Biochemist: The target is a serine/threonine-protein phosphatase, with this sequence: MVDGELNVDSLITPLLEVQGCRPGKIVQMTEAEVRGLCIKSCEIFLSQPILLELEAPLKICGDIHGQYTDLLRLFEYGGFPREANYLFLGDYVDRGKQSLETICLLLAYKIKYPENFFLLRGNHECASINCIYGFYDKCKRRFNIKLWKTFTDCFNCLPIAAIVDEKIFCCHGGLSPDL

The starting nanobody, numbered sequentially rather than by an antibody scheme, is: QVQLVESGGGLVQAGGSLRLSCAASGRSFRVLTMGWYRQAPGKQRELVAAIDKDGDTIYGDFVKGRFTISRGNAKNTVYLQMNSLSVEDTAVYYCAALDIPDDVDQGDFSGAEAYWGQGTQVTVSS

Here is the predicted structure of the unmutated complex.
Amino acid sequence: MVDGELNVDSLITPLLEVQGCRPGKIVQMTEAEVRGLCIKSCEIFLSQPILLELEAPLKICGDIHGQYTDLLRLFEYGGFPREANYLFLGDYVDRGKQSLETICLLLAYKIKYPENFFLLRGNHECASINCIYGFYDKCKRRFNIKLWKTFTDCFNCLPIAAIVDEKIFCCHGGLSPDL
Amino acid sequence: QVQLVESGGGLVQAGGSLRLSCAASGRSFRVLTMGWYRQAPGKQRELVAAIDKDGDTIYGDFVKGRFTISRGNAKNTVYLQMNSLSVEDTAVYYCAALDIPDDVDQGDFSGAEAYWGQGTQVTVSS
């Protein structure tokens, strides 16, 4: 199957090329490429522990909500993967203008750096919320409902919590020292 | 402000049917997707069904073909036809819609707020 293989770098490059452009600039991605991100990242999520055990140094990041320009600025400041290890606590989609670019870059980095890049499931990584708060509409408008369902399947594979340095419990909604 | 008003709840015997309706009223906003959610005592609110402006639908897994969501001609009204009801369907049913203010840049949901109705009780007795 010559044309079915995902090349994650071919997606990361155009996703990063809009750095410094007008917020909201659309990055062209095919349905097949986006579907490939969902499928490949889900394989990785399922191959890793349900409760992640991570070590410092680690940058821990909260809600993004489709604010793709803010995500790029975070990487400019903190270092692009692989310069730093990241844990994101969820809520990648909905509300902001660029949920698709946001989630696609995050999944692409998870595929490229599976041991240095980590994503937890937030409240907005489920159909009951993102059917209303924008992500469903963006998927349907730019692609189709089937792709939105593919994202839903991928989100069901996300881990829900992490322990950092055997003592800091991280989940969507906050950090807790000691378990 | 937008208000969502549910109606059609009540007591019904197991195996029976009910039809819920929800109308948005107040100032005119763009409503893209409307939905029905339910909450039983001590449980979290869960999606029952949603319908978008084009008539495409989403159902919670527990629905299993028993419920049908539809949208009225005014597009600010939705209905939920509930058939083959069981005791597990007993809950308060809420209508929800996203209020999207006049849009400076379409596709920007950052200023949008979800509106919820007050709920209508559905009780299924054996």

Structural biologist: Every structure and outcome here comes from computational prediction, with no laboratory measurement behind it.

Biochemist: What does G107→L in the binder's CDR3 do?

Structural biologist: Predicted binding is far weaker. The glycine's backbone hydrogen-bonds to target K138, whereas the leucine mutant cannot be placed reliably on the target. A greasy side chain may suit this charged neighbourhood poorly, but there are no trustworthy new contacts to check. The starting sequence remains the working design.

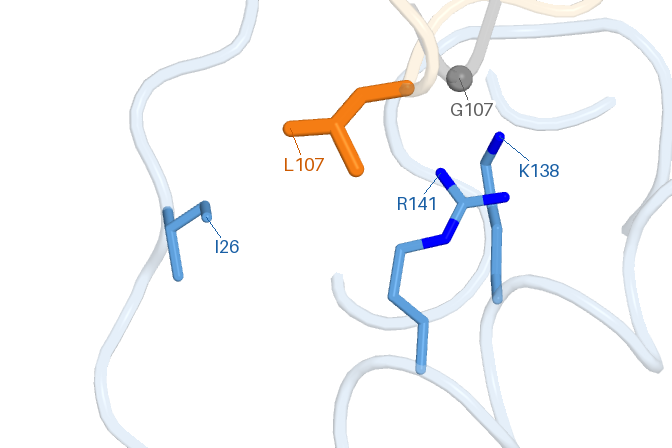
G107→L near target I26, K138 and R141, with the old side chain gray, the new one orange and target residues blue. In every panel, a dashed line is a polar contact in that particular model; the text follows the consensus of the predictions, so the two can differ.

Biochemist: How about T33→M in CDR1?

Structural biologist: It ranks better and becomes the working design. Threonine touches target I132; methionine keeps that contact and also reaches target Y136, so it may cover this hydrophobic patch more fully. Elsewhere, binder L47 gains a backbone hydrogen bond to target S128, while binder L98, D105 and G107 lose contacts, so the benefit need not be purely local.

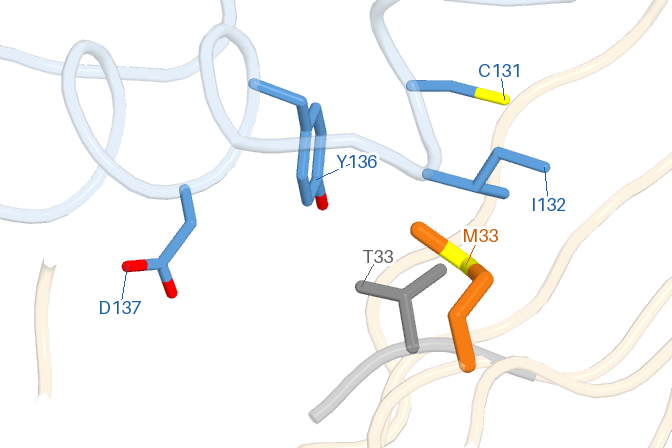
T33→M beside target C131, I132, Y136 and D137.

Biochemist: What happens with F109→I in CDR3?

Structural biologist: The mutation is predicted to be harmful. Phenylalanine lies against target R95, Y133, G134 and D137, and its backbone hydrogen-bonds to that of R95. Isoleucine touches only target G134 and K138, and the binder shifts position. The shorter, branched side chain probably cannot span the surface the ring covers, so F109 stays.

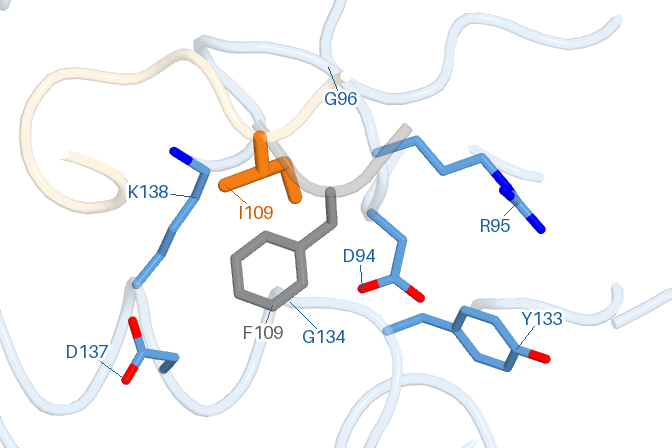
F109→I among target R95, Y133, G134, D137 and K138.

Biochemist: And reversing a charge in CDR2, with D52→K?

Structural biologist: That is predicted to be harmless, ranking about the same. Aspartate forms a salt bridge with target K140 and both hydrogen-bonds to and rests against target Y136. Lysine still lies against Y136, but pairs with target D137 and hydrogen-bonds to the backbone of target C131. The target offers both charges here, so one salt bridge may substitute for another. With no gain, the working design keeps D52.

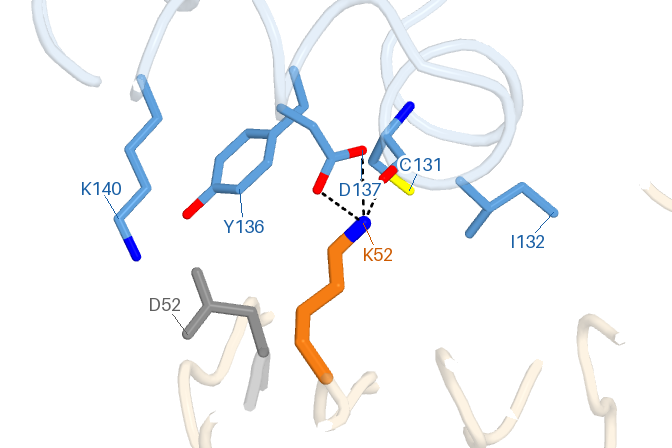
D52→K with target C131, I132, Y136, D137 and K140.

Biochemist: What does D52→R give?

Structural biologist: Weaker predicted binding, so it is set aside. Arginine trades the aspartate's contacts for the same ones lysine makes. In both mutants, binder M33 loses target Y136 and binder D56 loses target I145. Only with lysine does D56 gain a hydrogen bond to Y136, and binder L98 a contact with target Y133. That compensation might explain the difference.

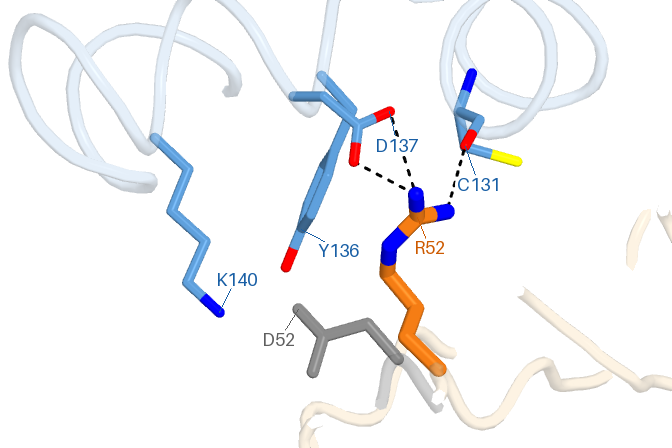
D52→R with target C131, Y136, D137 and K140.

Biochemist: How does A114→R in CDR3 fare?

Structural biologist: It ranks worse, and alanine stays. Either side chain touches target Y133, so arginine's length and charge find no new partner. Binder G107 regains its bond to target K138, but binder L47 loses its bond to target S128, and binder W116 leaves target L179. Accommodating the bulk may disturb the surrounding interface.

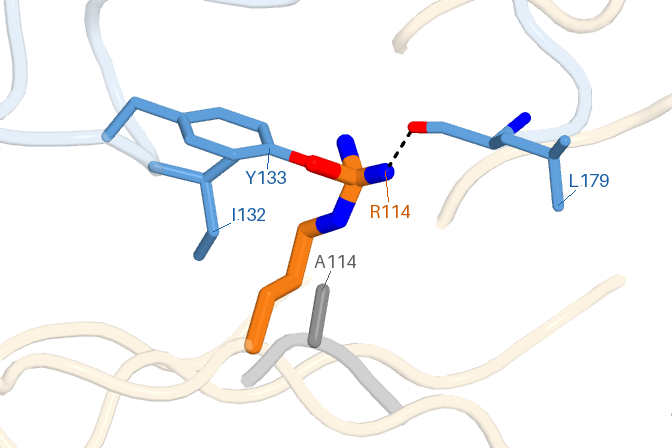
A114→R near target I132, Y133 and L179.

Biochemist: Back in CDR1, what about M33→I?

Structural biologist: Predicted binding is essentially unchanged. Isoleucine contacts target I132 and Y136, just as methionine does. This suggests that hydrophobic coverage of the patch matters more than the exact shape providing it. The working design retains methionine.

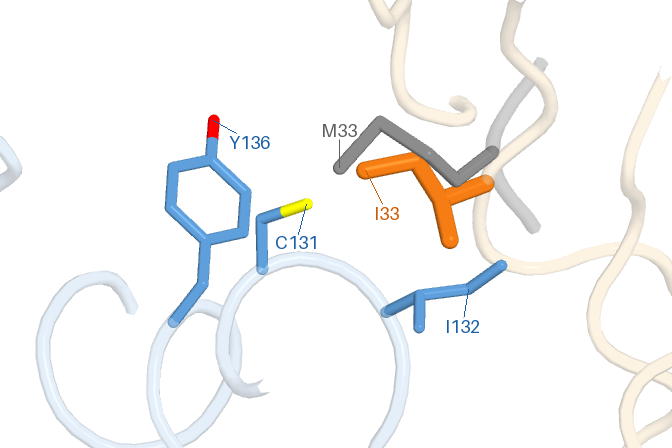
M33→I beside target C131, I132 and Y136.

Biochemist: What does an aromatic ring do, in A114→F?

Structural biologist: This mutant ranks far worse and is dropped. Phenylalanine adds target I132 to alanine's contact with target Y133, yet binder L47 and W116 suffer the same losses as with arginine. The site may be too tight for a ring, even though its neighbours are hydrophobic.

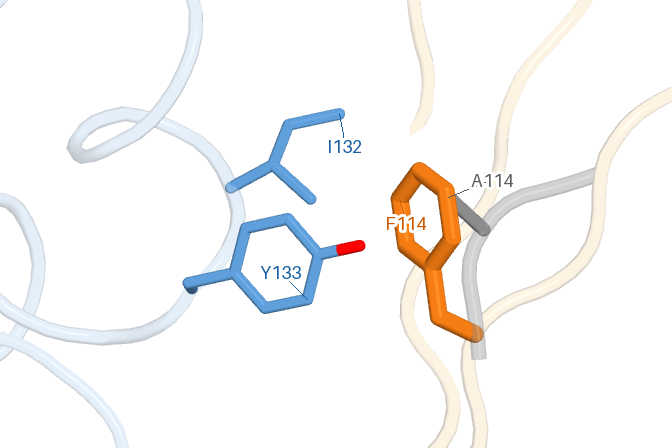
A114→F beside target I132 and Y133.

Biochemist: And S110→D, also in CDR3?

Structural biologist: Predicted binding is stronger, so D110 joins M33 in the working design. Serine makes a backbone-to-backbone hydrogen bond with target R95. Aspartate instead hydrogen-bonds to target Q67 and lies against target K97, and its negative charge plausibly suits this basic loop. Nearby contacts rearrange too: binder F109 exchanges target R95 for K138, to which binder G107 bonds again.

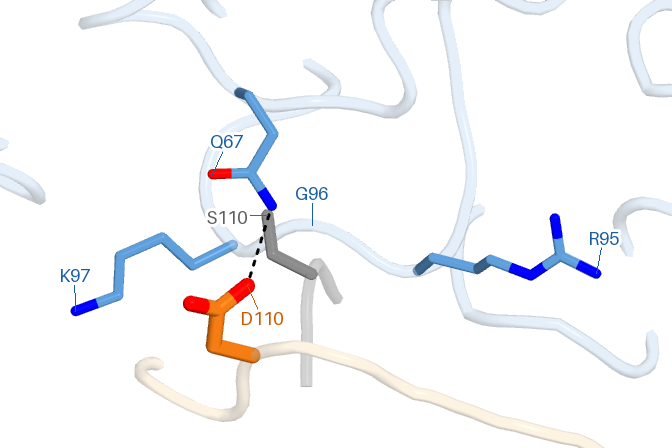
S110→D with target Q67, R95, G96 and K97, the old binder overlaid on the new pose.

Biochemist: What is the effect of A112→P in the same loop?

Structural biologist: It is predicted to be very harmful. In the working design, A112 touches target R95 and their backbones share a hydrogen bond. Proline keeps the touch but loses the bond, and binder G107 and F109 lose contacts with target K138. Proline has no amide hydrogen to donate and restricts the backbone, either of which could be responsible. Alanine is kept.

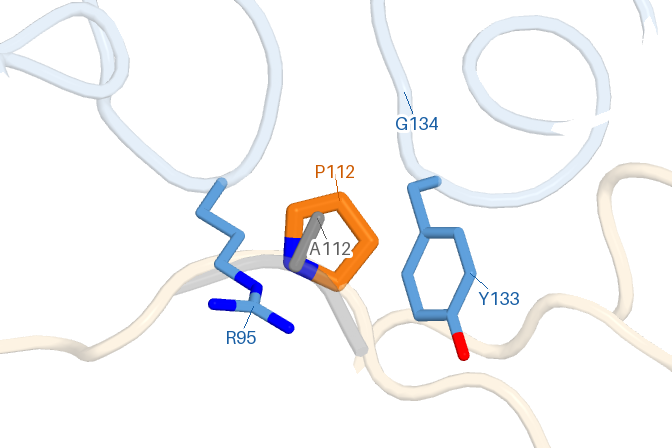
A112→P near target R95, Y133 and G134.

Biochemist: What about A96→G, at the base of CDR3?

Structural biologist: Predicted binding is much weaker, so A96 stays. Its methyl group sits against target I132, which glycine hardly reaches. Further along, binder G111 and A112 lose their backbone hydrogen bonds to target R95. The alanine may both fill a small space and steady the loop.

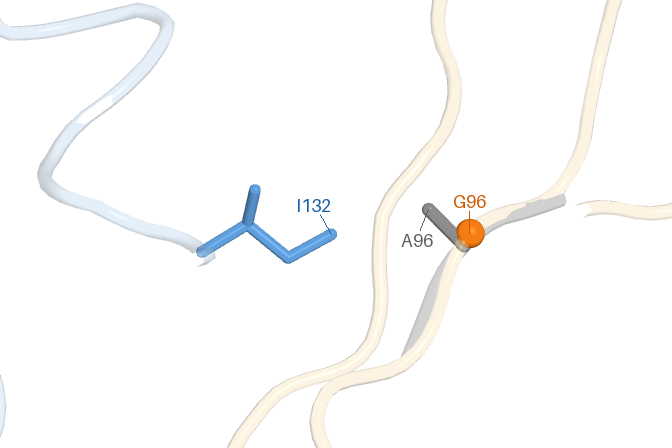
A96→G beside target I132.

Biochemist: How does G107→D in CDR3 compare with the working design?

Structural biologist: It is predicted to be helpful and is carried forward with M33 and D110. Aspartate preserves the backbone hydrogen bond to target K138 and adds a salt bridge with target R141. That seems to outweigh binder M33 losing target C131 and binder F109 losing K138. Set against the earlier leucine, this suggests there is room for a side chain if its chemistry complements the basic surroundings.

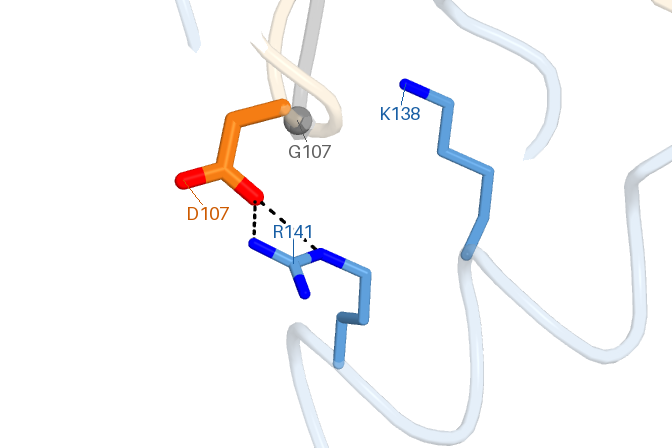
G107→D with target K138 and R141.

Biochemist: What does L98→F in CDR3 do?

Structural biologist: It ranks far worse, and leucine remains. Both side chains contact target I132, but with phenylalanine the binder settles differently. Binder M33 comes off I132, binder L47 off target C131 and binder D52 loses its packing against target Y136, while new contacts appear around target S128 and C131. The larger, rigid ring probably pushes the binder out of its fit.

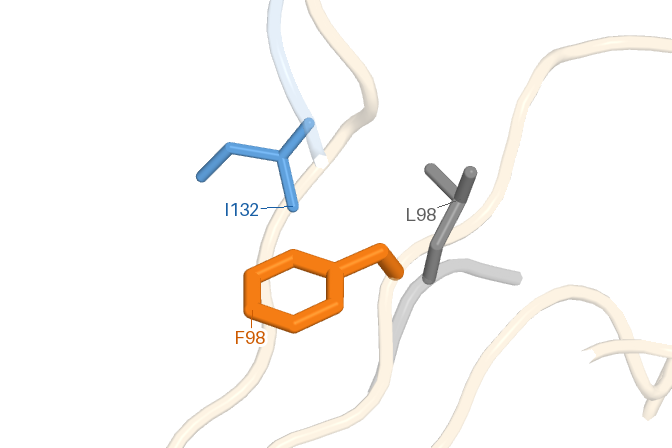
L98→F beside target I132, the old binder overlaid on the new pose.

Biochemist: And a branched side chain, with A114→I?

Structural biologist: Predicted binding is far weaker, so the mutation is not kept. Alanine by now touches both target I132 and Y133, and isoleucine reaches nothing more. Meanwhile, binder D110 loses a hydrogen bond to the backbone of target K97, and binder E113 loses its salt bridge and packing with target R95. Charged, aromatic and branched replacements all rank below alanine, which points to size as the problem.

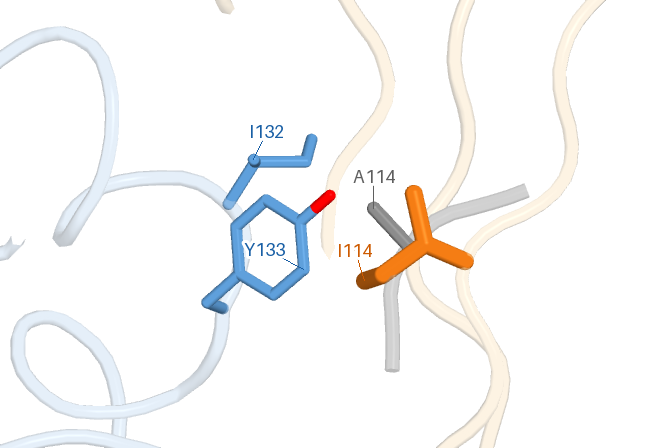
A114→I beside target I132 and Y133.

Biochemist: Returning to CDR2, what happens with D52→Y?

Structural biologist: This is predicted to be very harmful, and D52 is retained. Aspartate engages target Y136 and K140, while the tyrosine mutant has no dependable modelled arrangement. Tyrosine adds bulk and can form a salt bridge with neither target K140 nor D137, which is a plausible cause that the contacts cannot confirm.

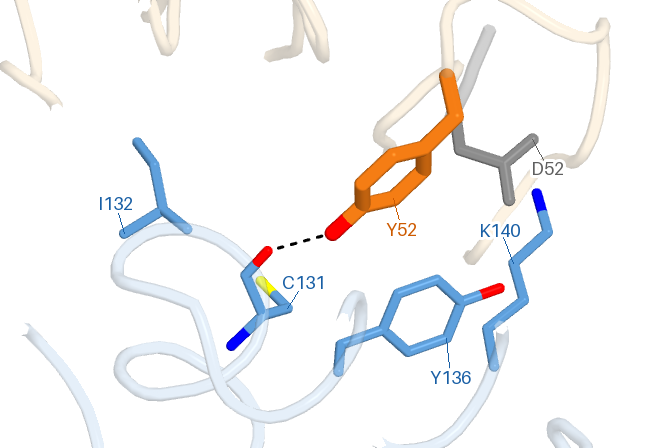
D52→Y with target C131, I132, Y136 and K140.

Biochemist: How about D110→A in CDR3?

Structural biologist: The mutant ranks far worse, so aspartate stays. In the working design, D110 lies along target K97 and hydrogen-bonds to its backbone; alanine only grazes target R95 and G96. Binder A112 also loses its backbone bond to R95, and binder E113 its packing there. Aspartate appears to help hold this stretch of CDR3 against the target loop.

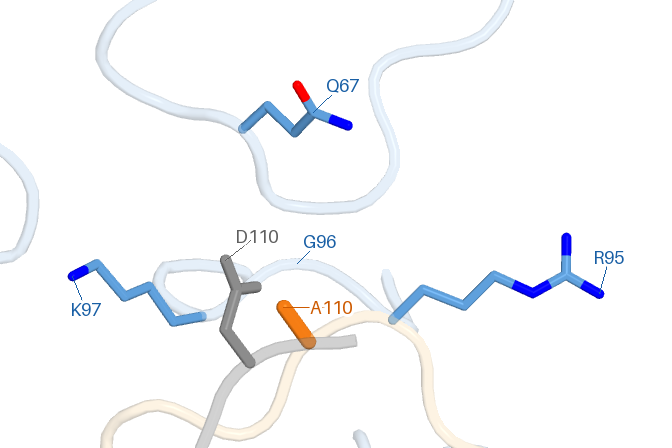
D110→A with target Q67, R95, G96 and K97.

Biochemist: What does D52→F in CDR2 give?

Structural biologist: Much weaker predicted binding, leaving the working design as it is. Phenylalanine's side chain can reproduce neither aspartate's hydrogen bond to target Y136 nor its salt bridge with target K140. As with tyrosine, the complex is too uncertain to read, but the shared result suggests that an uncharged aromatic ring suits this position poorly.

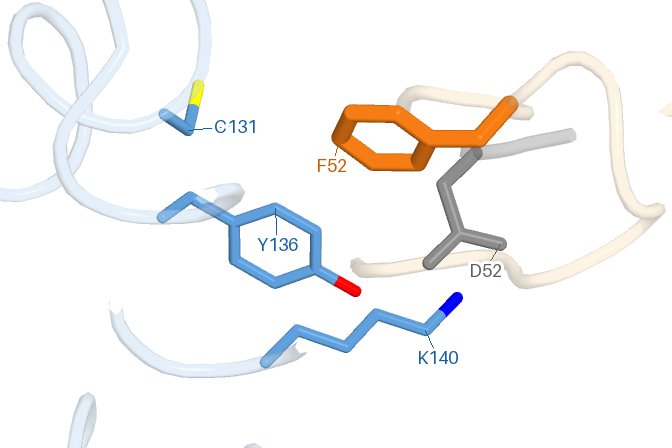
D52→F with target C131, Y136 and K140.

Biochemist: Which design ranks best overall?

Structural biologist: The one carrying T33→M/G107→D/S110→D. It ranks far better than the start, and its interface is predicted with confidence. Its sequence is: QVQLVESGGGLVQAGGSLRLSCAASGRSFRVLMMGWYRQAPGKQRELVAAIDKDGDTIYGDFVKGRFTISRGNAKNTVYLQMNSLSVEDTAVYYCAALDIPDDVDQDDFDGAEAYWGQGTQVTVSS

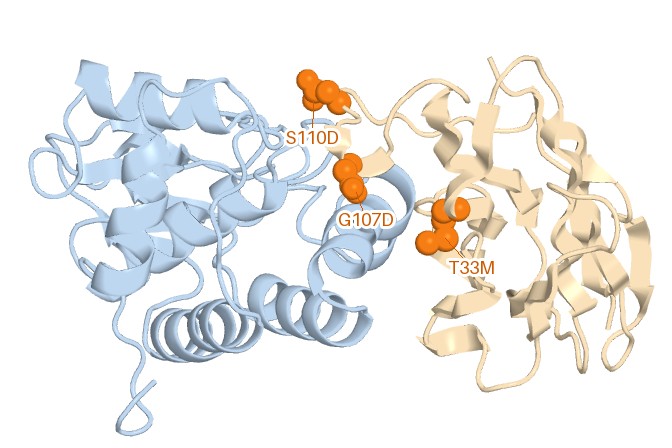
The whole final complex, with the target pale blue, the binder pale orange and side chains that differ from the start as orange spheres.

Biochemist: So what does this target want from a binder?

Structural biologist: The predictions favor a closely fitted hydrophobic centre with acidic residues around it. Over target I132, Y133 and Y136, they favor methionine or isoleucine at binder position 33, leucine at 98, and alanine at 96 and 114.

Around that centre, they favor aspartate at binder position 107, facing target R141, and at 110, against target K97. Binder D52 pairs with target K140, although lysine at that position is tolerated and pairs with target D137. Binder D54 and D56 also meet K140, and binder E113 meets target R95, but no mutant tests them directly. The backbone of binder G111 and A112 is best left free to hydrogen-bond with R95. Phenylalanine is preferred over isoleucine at binder position 109, though that comparison comes before the loop's contacts rearrange.

In the binder, the predictions disfavor aromatic rings or arginine at 52, glycine at 96, phenylalanine at 98, leucine at 107, alanine at 110, proline at 112 and bulky side chains at 114. A larger side chain can keep or extend its own contacts and still weaken predicted binding, so each mutation needs judging across the whole interface.